A methionine set among glycines marks one loop of the binding site on the target, a DUF6966 domain-containing protein from Xanthomonadaceae. The binder was a 69-residue miniprotein. All structures and binding effects described here were computed, and only experiments could confirm them.

Target sequence: MDDRAAQLDELIRELSALCDLLARDSACEWRRHFVSCLHQAEALTDNPLDQQSLNLLSGSVMSVFGGMGSFNDYVPFKHGRLIAGMEALDEASGRVHEAALALRVIAVRD

Starting binder sequence: MYEELLEAIVSRFERMKKYGGEEFGEIIVVPDYSKEEILSWLKEREKETDFSENMKEAIREAIRLIESE

Here is the predicted structure of the unmutated complex.
């Protein structure tokens, strides 16, 4: 469980970094989602960790990494050009996804 | 220049394929394609109505930049 606590801390750091990047686009709807995930993750650090709660957090984070209309469809584009200062978005997004996946325990048959 | 914007657009298509299971056919990678091929690819993608407005606006601007060059 202590490596689970370290994994949760890593996800918190990555979510915070992603939220900071998304703040550069005030119209970005995705920031609200990731701020909600960050608050959920922080609440878990105040309580004993259980795998079901970590799986729910992981699922919430990963739920927006999909196809058309998802976070993967988001281009940091405003006023006819790419938003300055968001060049790290793809890397930050990937780190969030990987950190969330690391928390997840996929149910397997005994 | 349209190339930076095009790369951002292509990156999203790769992410949607990787994480969302979307199939878009061949994903064009600059610089292996002519302006005409890139423009044709963008115009075909522009027909898709399910993209976010953010992506649609990016595609339209890329088309405008190529046609104005």
């Amino acid at each position: 469980m202590d490596d689970r606590a370290a994994q949760l801390d890593e996800l918190i750091r990555e979510l915070s970094a992603l939220c900071d990047l998304l703040a550069r686009d005030s119209a970005c709807e995705w920031r609200r989602h990731f701020v909600s995930c960050l608050h959920q993750a922080e609440a878990l650090t105040d309580n004993p960790l259980d795998q079901q709660s970590l799986n729910l957090l992981s699922g919430s984070v990963m739920s927006v990494f999909g196809g058309m209309g998802s976070f993967n469809d988001y281009v940091p584009f405003k006023h006819g050009r790419l938003i300055a200062g968001m060049e790290a978005l793809d890397e930050a997004s990937g780190r969030v996804h990987e950190a969330a996946l690391a928390l997840r325990v996929i149910a397997v048959r005994d | 220049m349209y190339e930076e914007l095009l790369e951002a657009i292509v990156s999203r298509f790769e992410r949607m394929k990787k994480y969302g299971g979307e199939e878009f056919g061949e994903i064009i990678v600059v610089p292996d394609y002519s302006k005409e091929e890139i423009l044709s690819w963008l115009k075909e993608r522009e027909k898709e109505t399910d993209f976010s407005e953010n992506m649609k606006e990016a595609i339209r601007e890329a088309i405008r930049l190529i046609e104005s060059e």

In the starting model, that methionine, target Met68, lay against the binder's loops and Met16. The binder's first helix also reached target Asn72, Leu82, Asp90 and His97, while its third helix met target Val75 and Phe77. All mutations were in the binder.

## Step 1: S11R

Binder Ser11, in the first helix, formed a hydrogen bond with target Asp90. With S11R made, binding was predicted to be better. Arg11 rested against Asp90, binder Arg12 gained a hydrogen bond to target Ser93, and binder Arg15 moved its hydrogen bond from target Asn72 to the Asp90 backbone. Added positive charge probably suited this acidic spot. The mutation was carried forward.

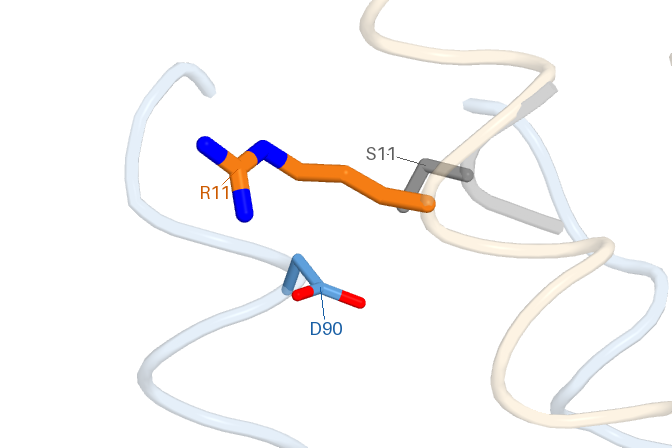
S11R is shown beside target Asp90, with the old side chain gray, the new one orange and the target residue blue. Throughout, dashed lines are the polar contacts of just the one model drawn; a bond that most other predictions lack is treated as absent in the text.

## Step 2: M16V+E61A

Binder Met16, in the first helix, touched target Gly67, Met68, Asn72 and Asp73, while Glu61, in the third, touched target Phe77. In a word, the prediction for M16V+E61A was worse. Both smaller residues kept those partners, but the hydrogen bonds gained in step 1 disappeared. Either mutation could have been responsible, and neither was kept.

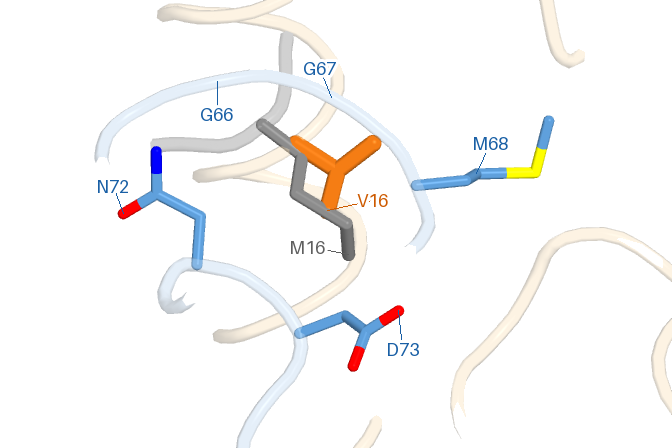
M16V is shown with target Gly66, Gly67, Met68, Asn72 and Asp73.

## Step 3: A8E+M16W+F51M

Binder Ala8 lay against target Leu82, and both Met16 and the loop residue Phe51 contacted target Met68 and Asp73. When A8E+M16W+F51M was made, predicted binding went down sharply. The complex could not be modelled reliably. Tryptophan may have crowded the target loop, or glutamate may have suited the leucine poorly, but the effects could not be separated.

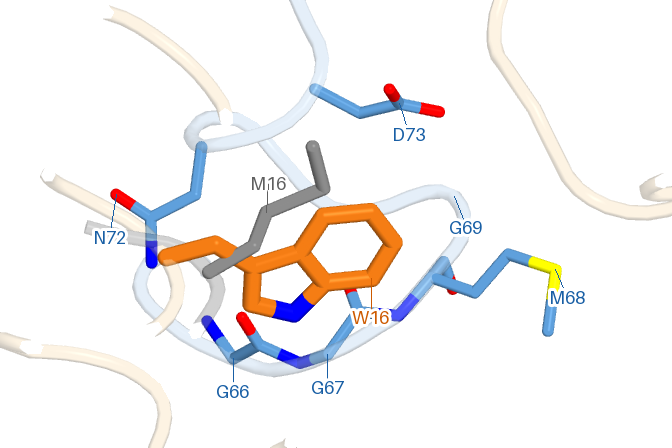
M16W is shown with target Gly66 through Gly69, Asn72 and Asp73.

## Step 4: M16V

This step changed only binder Met16, which lay along the target's Met68 loop and reached Asn72 and Asp73. With M16V made, binding was expected to be poorer than in the best design so far. Valine touched the same residues, although binder Glu22 lost contact with target Gly67. A short, branched side chain probably filled the space less well than flexible methionine, and valine is also less favorable in a helix.

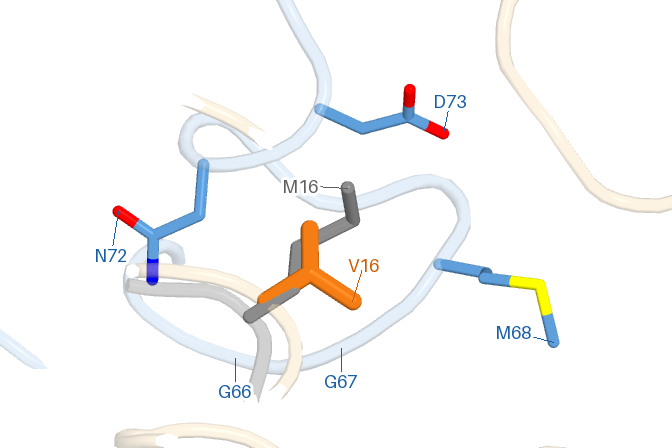
M16V is shown near target Gly67, Met68, Asn72 and Asp73.

## Step 5: M55K

Binder Met55, in the third helix, rested on target Asp73 and Val75. The computed verdict on M55K was much worse. No dependable binding arrangement emerged. Although lysine might have paired with the aspartate, the result suggested that covering the valine with a nonpolar side chain mattered more, and that burying a charge there was costly.

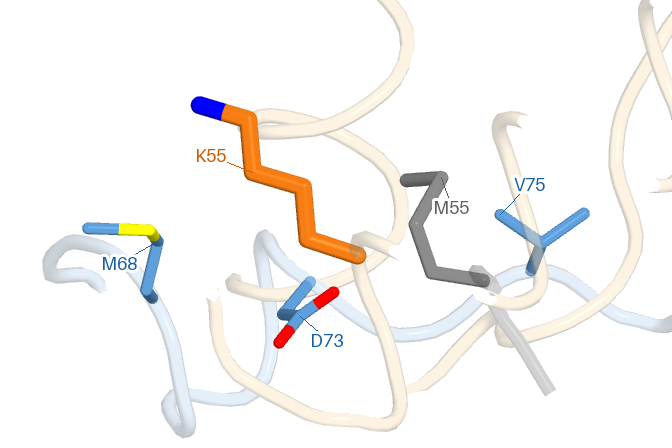
M55K is overlaid on the earlier design's pose, with target Met68, Asp73 and Val75.

## Step 6: K17E+T49P

Neither binder Lys17, in the first helix, nor Thr49, in a loop, had lasting contact with the target. When K17E+T49P was made, predicted binding went up. The new residues also stayed out of the interface, so contacts did not explain the gain. Proline may have stiffened the loop leading to binder Phe51 and Ser52, or glutamate may have improved the local charge balance. Both joined S11R in the best design so far.

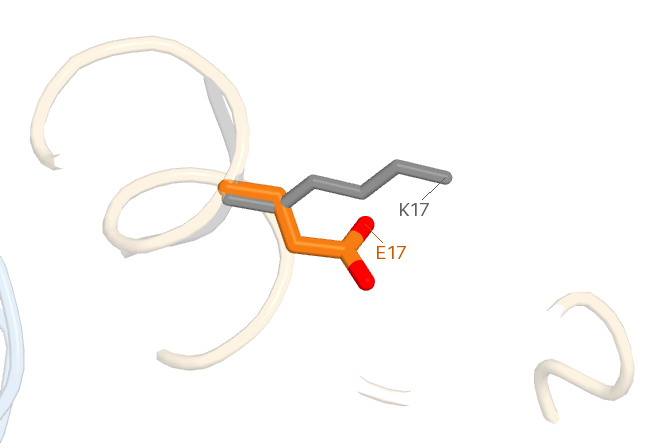
K17E is shown, with no target residue near enough to draw.

## Step 7: M16V

In the updated binder, Met16 still touched target Gly67, Met68, Asn72 and Asp73. With M16V made here, binding was predicted to be far poorer. Valine retained those neighbors, and binder Arg11 gained a salt bridge with target Asp90. However, binder Glu22 lost its contact with Gly67 and its hydrogen bond to the Met68 backbone, and Arg12 lost its bond to target Ser93. Methionine seemed to support the interactions around it as well as its own.

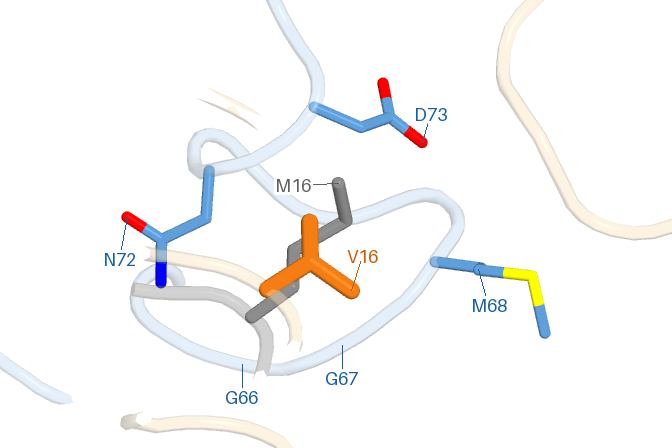
M16V is shown against target Gly66, Gly67, Met68, Asn72 and Asp73.

## Step 8: M16V+M55F+E57D

Along with Met16, this step changed binder Met55, next to target Asp73 and Val75, and Glu57, next to target Phe77. The prediction for M16V+M55F+E57D was, in short, worse. Phe55 additionally reached target Met68 and Asp57 stayed on Phe77, but Val16 lost Asp73, and binder Arg12 lost hydrogen bonds to the backbone of target Phe71 and Asn72. Given its behavior alone, valine was a likely contributor.

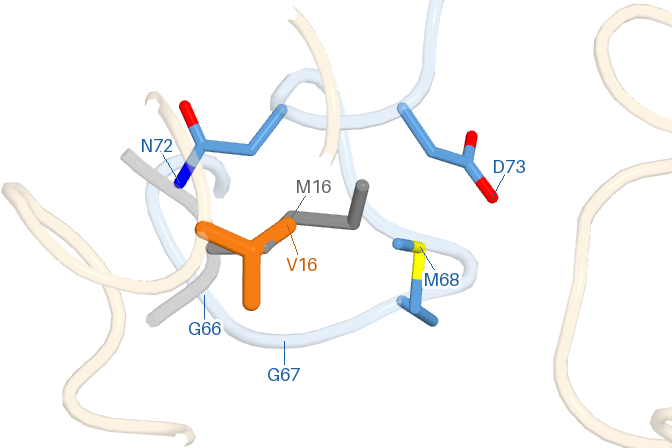
M16V is shown among target Gly67, Met68, Asn72 and Asp73.

## Step 9: R15A+M16L+E61A

Binder Arg15, in the first helix, touched target Asn72 and held Asp90 through a salt bridge and a backbone hydrogen bond. Met16 faced the target's Met68 loop, and Glu61 its Phe77. When R15A+M16L+E61A was made, modelled binding went down. Ala61 still met Phe77, but Ala15 kept only Asn72, and Leu16 lost Met68 and Asp73. The missing charge pair and the reduced packing were both plausible causes.

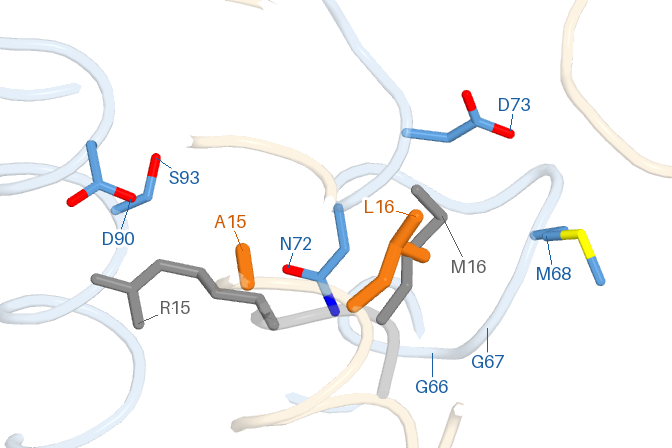
M16L and R15A are shown with target residues including Met68, Asn72, Asp73 and Asp90.

## Step 10: A8P

Binder Ala8 sat within the first helix, against target Leu82. With A8P made, binding was expected to be much poorer. Proline still touched Leu82, but binder Leu5 no longer did, Arg12 lost its hydrogen bond to target Ser93, and Glu57 left target Phe77. Proline cannot donate a backbone hydrogen bond, so it probably distorted the helix that presented much of the interface.

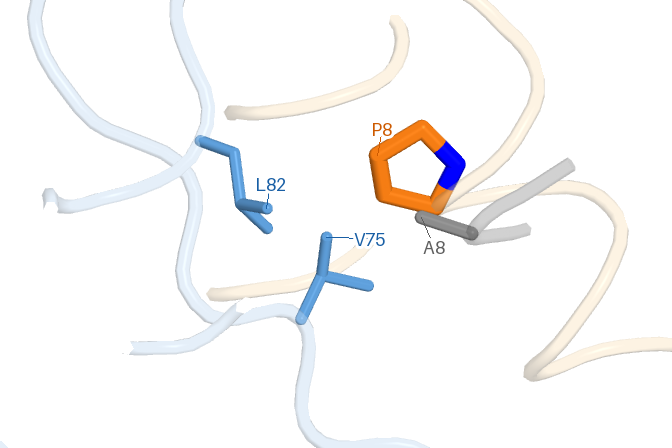
A8P is shown with target Val75 and Leu82.

## Step 11: R15A+M16V

The adjacent binder residues Arg15 and Met16 together spanned the target from Asp90 to Met68. Summed up briefly, the prediction for R15A+M16V was far worse. The binder could not be placed on the target with confidence. Valine had already been unfavorable alone, and removing the neighboring salt bridge may have compounded the problem.

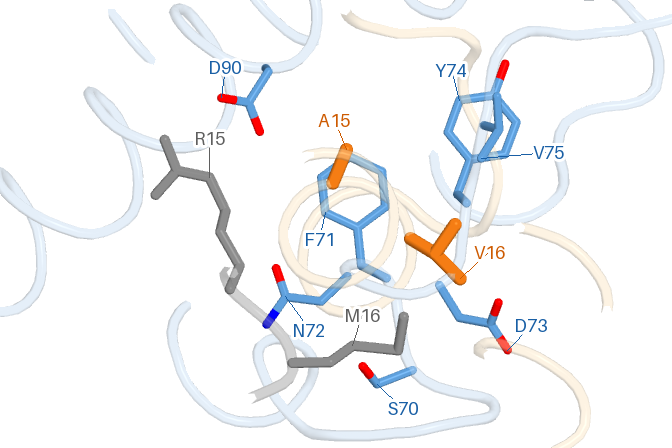
R15A+M16V is overlaid on the earlier design's pose, with target Ser70 through Val75 and Asp90.

## Step 12: R12T+M55L

Binder Arg12, in the first helix, formed a salt bridge with target Asp90 and hydrogen bonds to Ser93 and the backbone of Phe71, Asn72 and Tyr74. Binder Met55 covered target Asp73 and Val75. When R12T+M55L was made, predicted binding fell steeply. Leu55 preserved methionine's contacts, whereas Thr12 merely touched Asp73 and Val75. Loss of the arginine's polar network was the likelier cause, although neither mutation was tested alone.

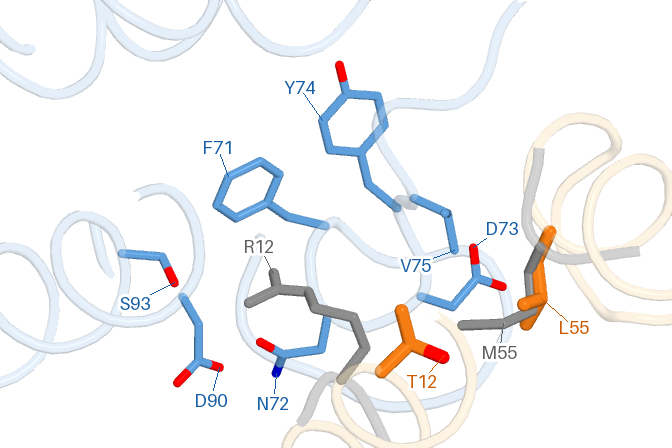
R12T+M55L is shown with target Phe71 through Val75, Asp90 and Ser93.

## Step 13: R15A+M55F+E61A

On the target, Asn72 and Asp90 met binder Arg15, Asp73 and Val75 met binder Met55, and Phe77 met binder Glu61. With R15A+M55F+E61A made, binding was predicted to be poorer. Phe55 and Ala61 retained their partners, but Ala15 lost Asp90, and binder Arg12 lost its hydrogen bonds to the target backbone. The combination appeared to loosen the polar center of the interface.

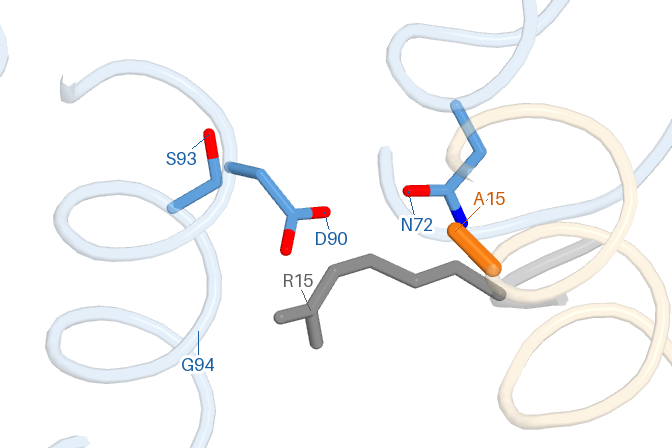
R15A is shown with target Asn72, Asp90, Ser93 and Gly94.

## Step 14: R15S+G20R

Binder Arg15 paired with target Asp90, while Gly20, late in the first helix, only grazed target Gly66 and Gly67. The computed verdict on R15S+G20R was much worse. Ser15 hydrogen-bonded to target Asn72 but lost Asp90. Arg20 pressed against the glycines, binder Met16 lost target Met68, and Glu22 lost its bond to that residue's backbone. Crowding of the loop may have added to the loss of the salt bridge.

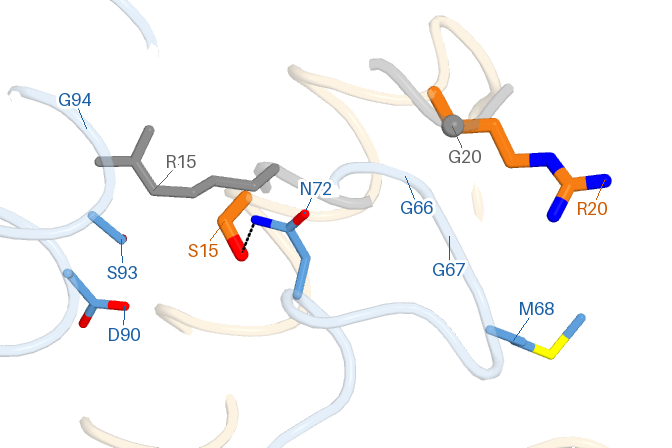
R15S+G20R is shown with target residues including Gly66, Gly67, Met68, Asn72 and Asp90.

## Step 15: F24Y

Binder Phe24, in a loop, leaned on target Met68. When F24Y was made, modelled binding went down. Tyrosine made no persistent target contact, binder Met16 lost Met68, and Glu22 lost both target Gly67 and its hydrogen bond to the Met68 backbone. The added hydroxyl probably fitted poorly in the nonpolar cluster around the target methionine.

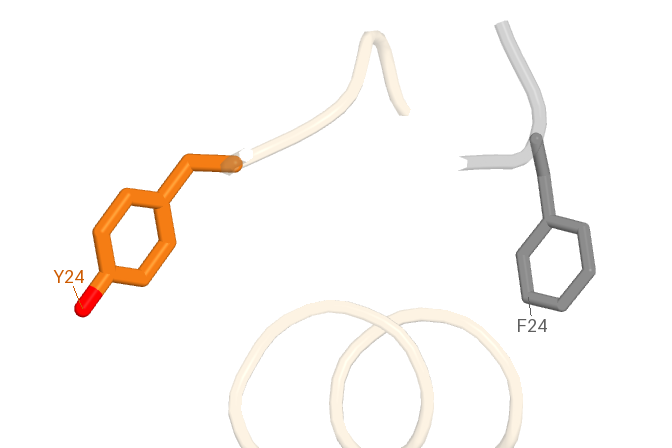
F24Y is shown with the old binder overlaid on the new pose and no target residue near enough to draw.

## Step 16: I28P+D50G+E57D

In the binder's loops, Ile28 had no regular target contact and Asp50 touched target Met68; in the third helix, Glu57 touched target Phe77. With I28P+D50G+E57D made, binding was predicted to be better. Pro28 stayed out of the interface, Gly50 only brushed target Met68, Gly69 and Asp73, and Asp57 kept Phe77. Binder Arg12 gained contact with target Leu89 but lost its bond to Ser93. These contacts gave no clear explanation, though altered loop geometry or less negative charge near Asp73 may have helped. All three mutations were kept.

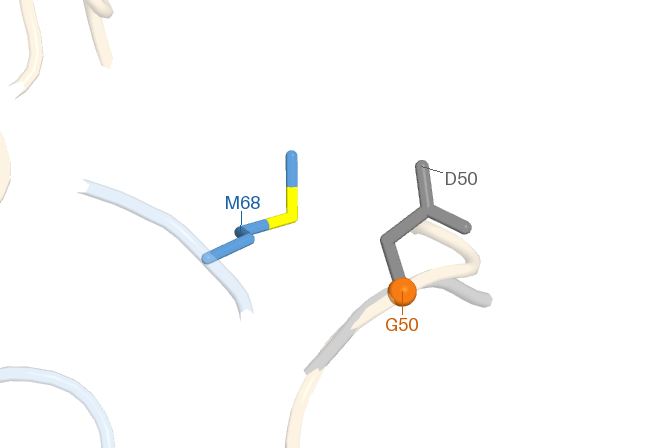
D50G is shown beside target Met68.

## The resulting design

The best design overall carried S11R+K17E+I28P+T49P+D50G+E57D. Its predicted binding was far better than that of the starting binder, and its interface was modelled with confidence.

Final binder sequence: MYEELLEAIVRRFERMEKYGGEEFGEIPVVPDYSKEEILSWLKEREKEPGFSENMKDAIREAIRLIESE

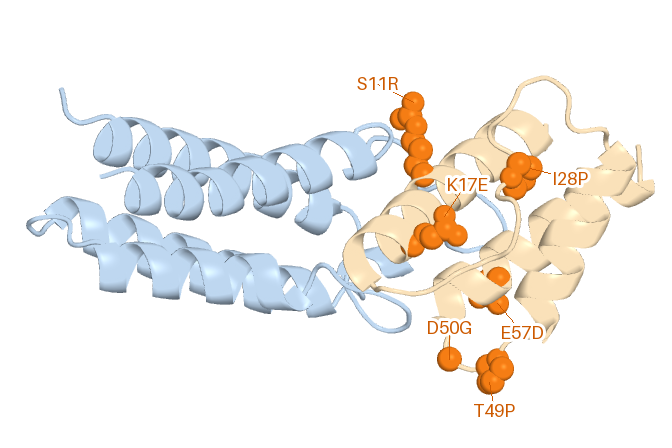
The whole final complex is shown with the target pale blue, the binder pale orange and the side chains that differ from the start as orange spheres.

## What the target wants from a binder

The predictions favored arginines at binder positions 11, 12 and 15, gathered around target Asp90, with Arg12 also bonding to the target backbone. Around target Met68, they favored flexible Met16 and nonpolar Phe24, although the latter was not a steady contact in the final model; binder Glu22 and Phe51 also held this loop. Binder Ser52 and an uncharged Met55 engaged target Asp73, with Met55 extending to Val75. Binder Leu5, Ala8 and the third helix covered the patch formed by target Phe77 and Leu82.

The clearest things to avoid were valine at binder position 16, lysine at 55, tyrosine at 24 and proline at helical position 8. Shortening Arg12 or Arg15 and enlarging Gly20 were also disfavored, but were tested only in combinations. Proline and glycine in the loops, by contrast, appeared in improved designs. Overall, the predictions favored preserving the central arginines and methionines while adjusting charge and backbone shape around them.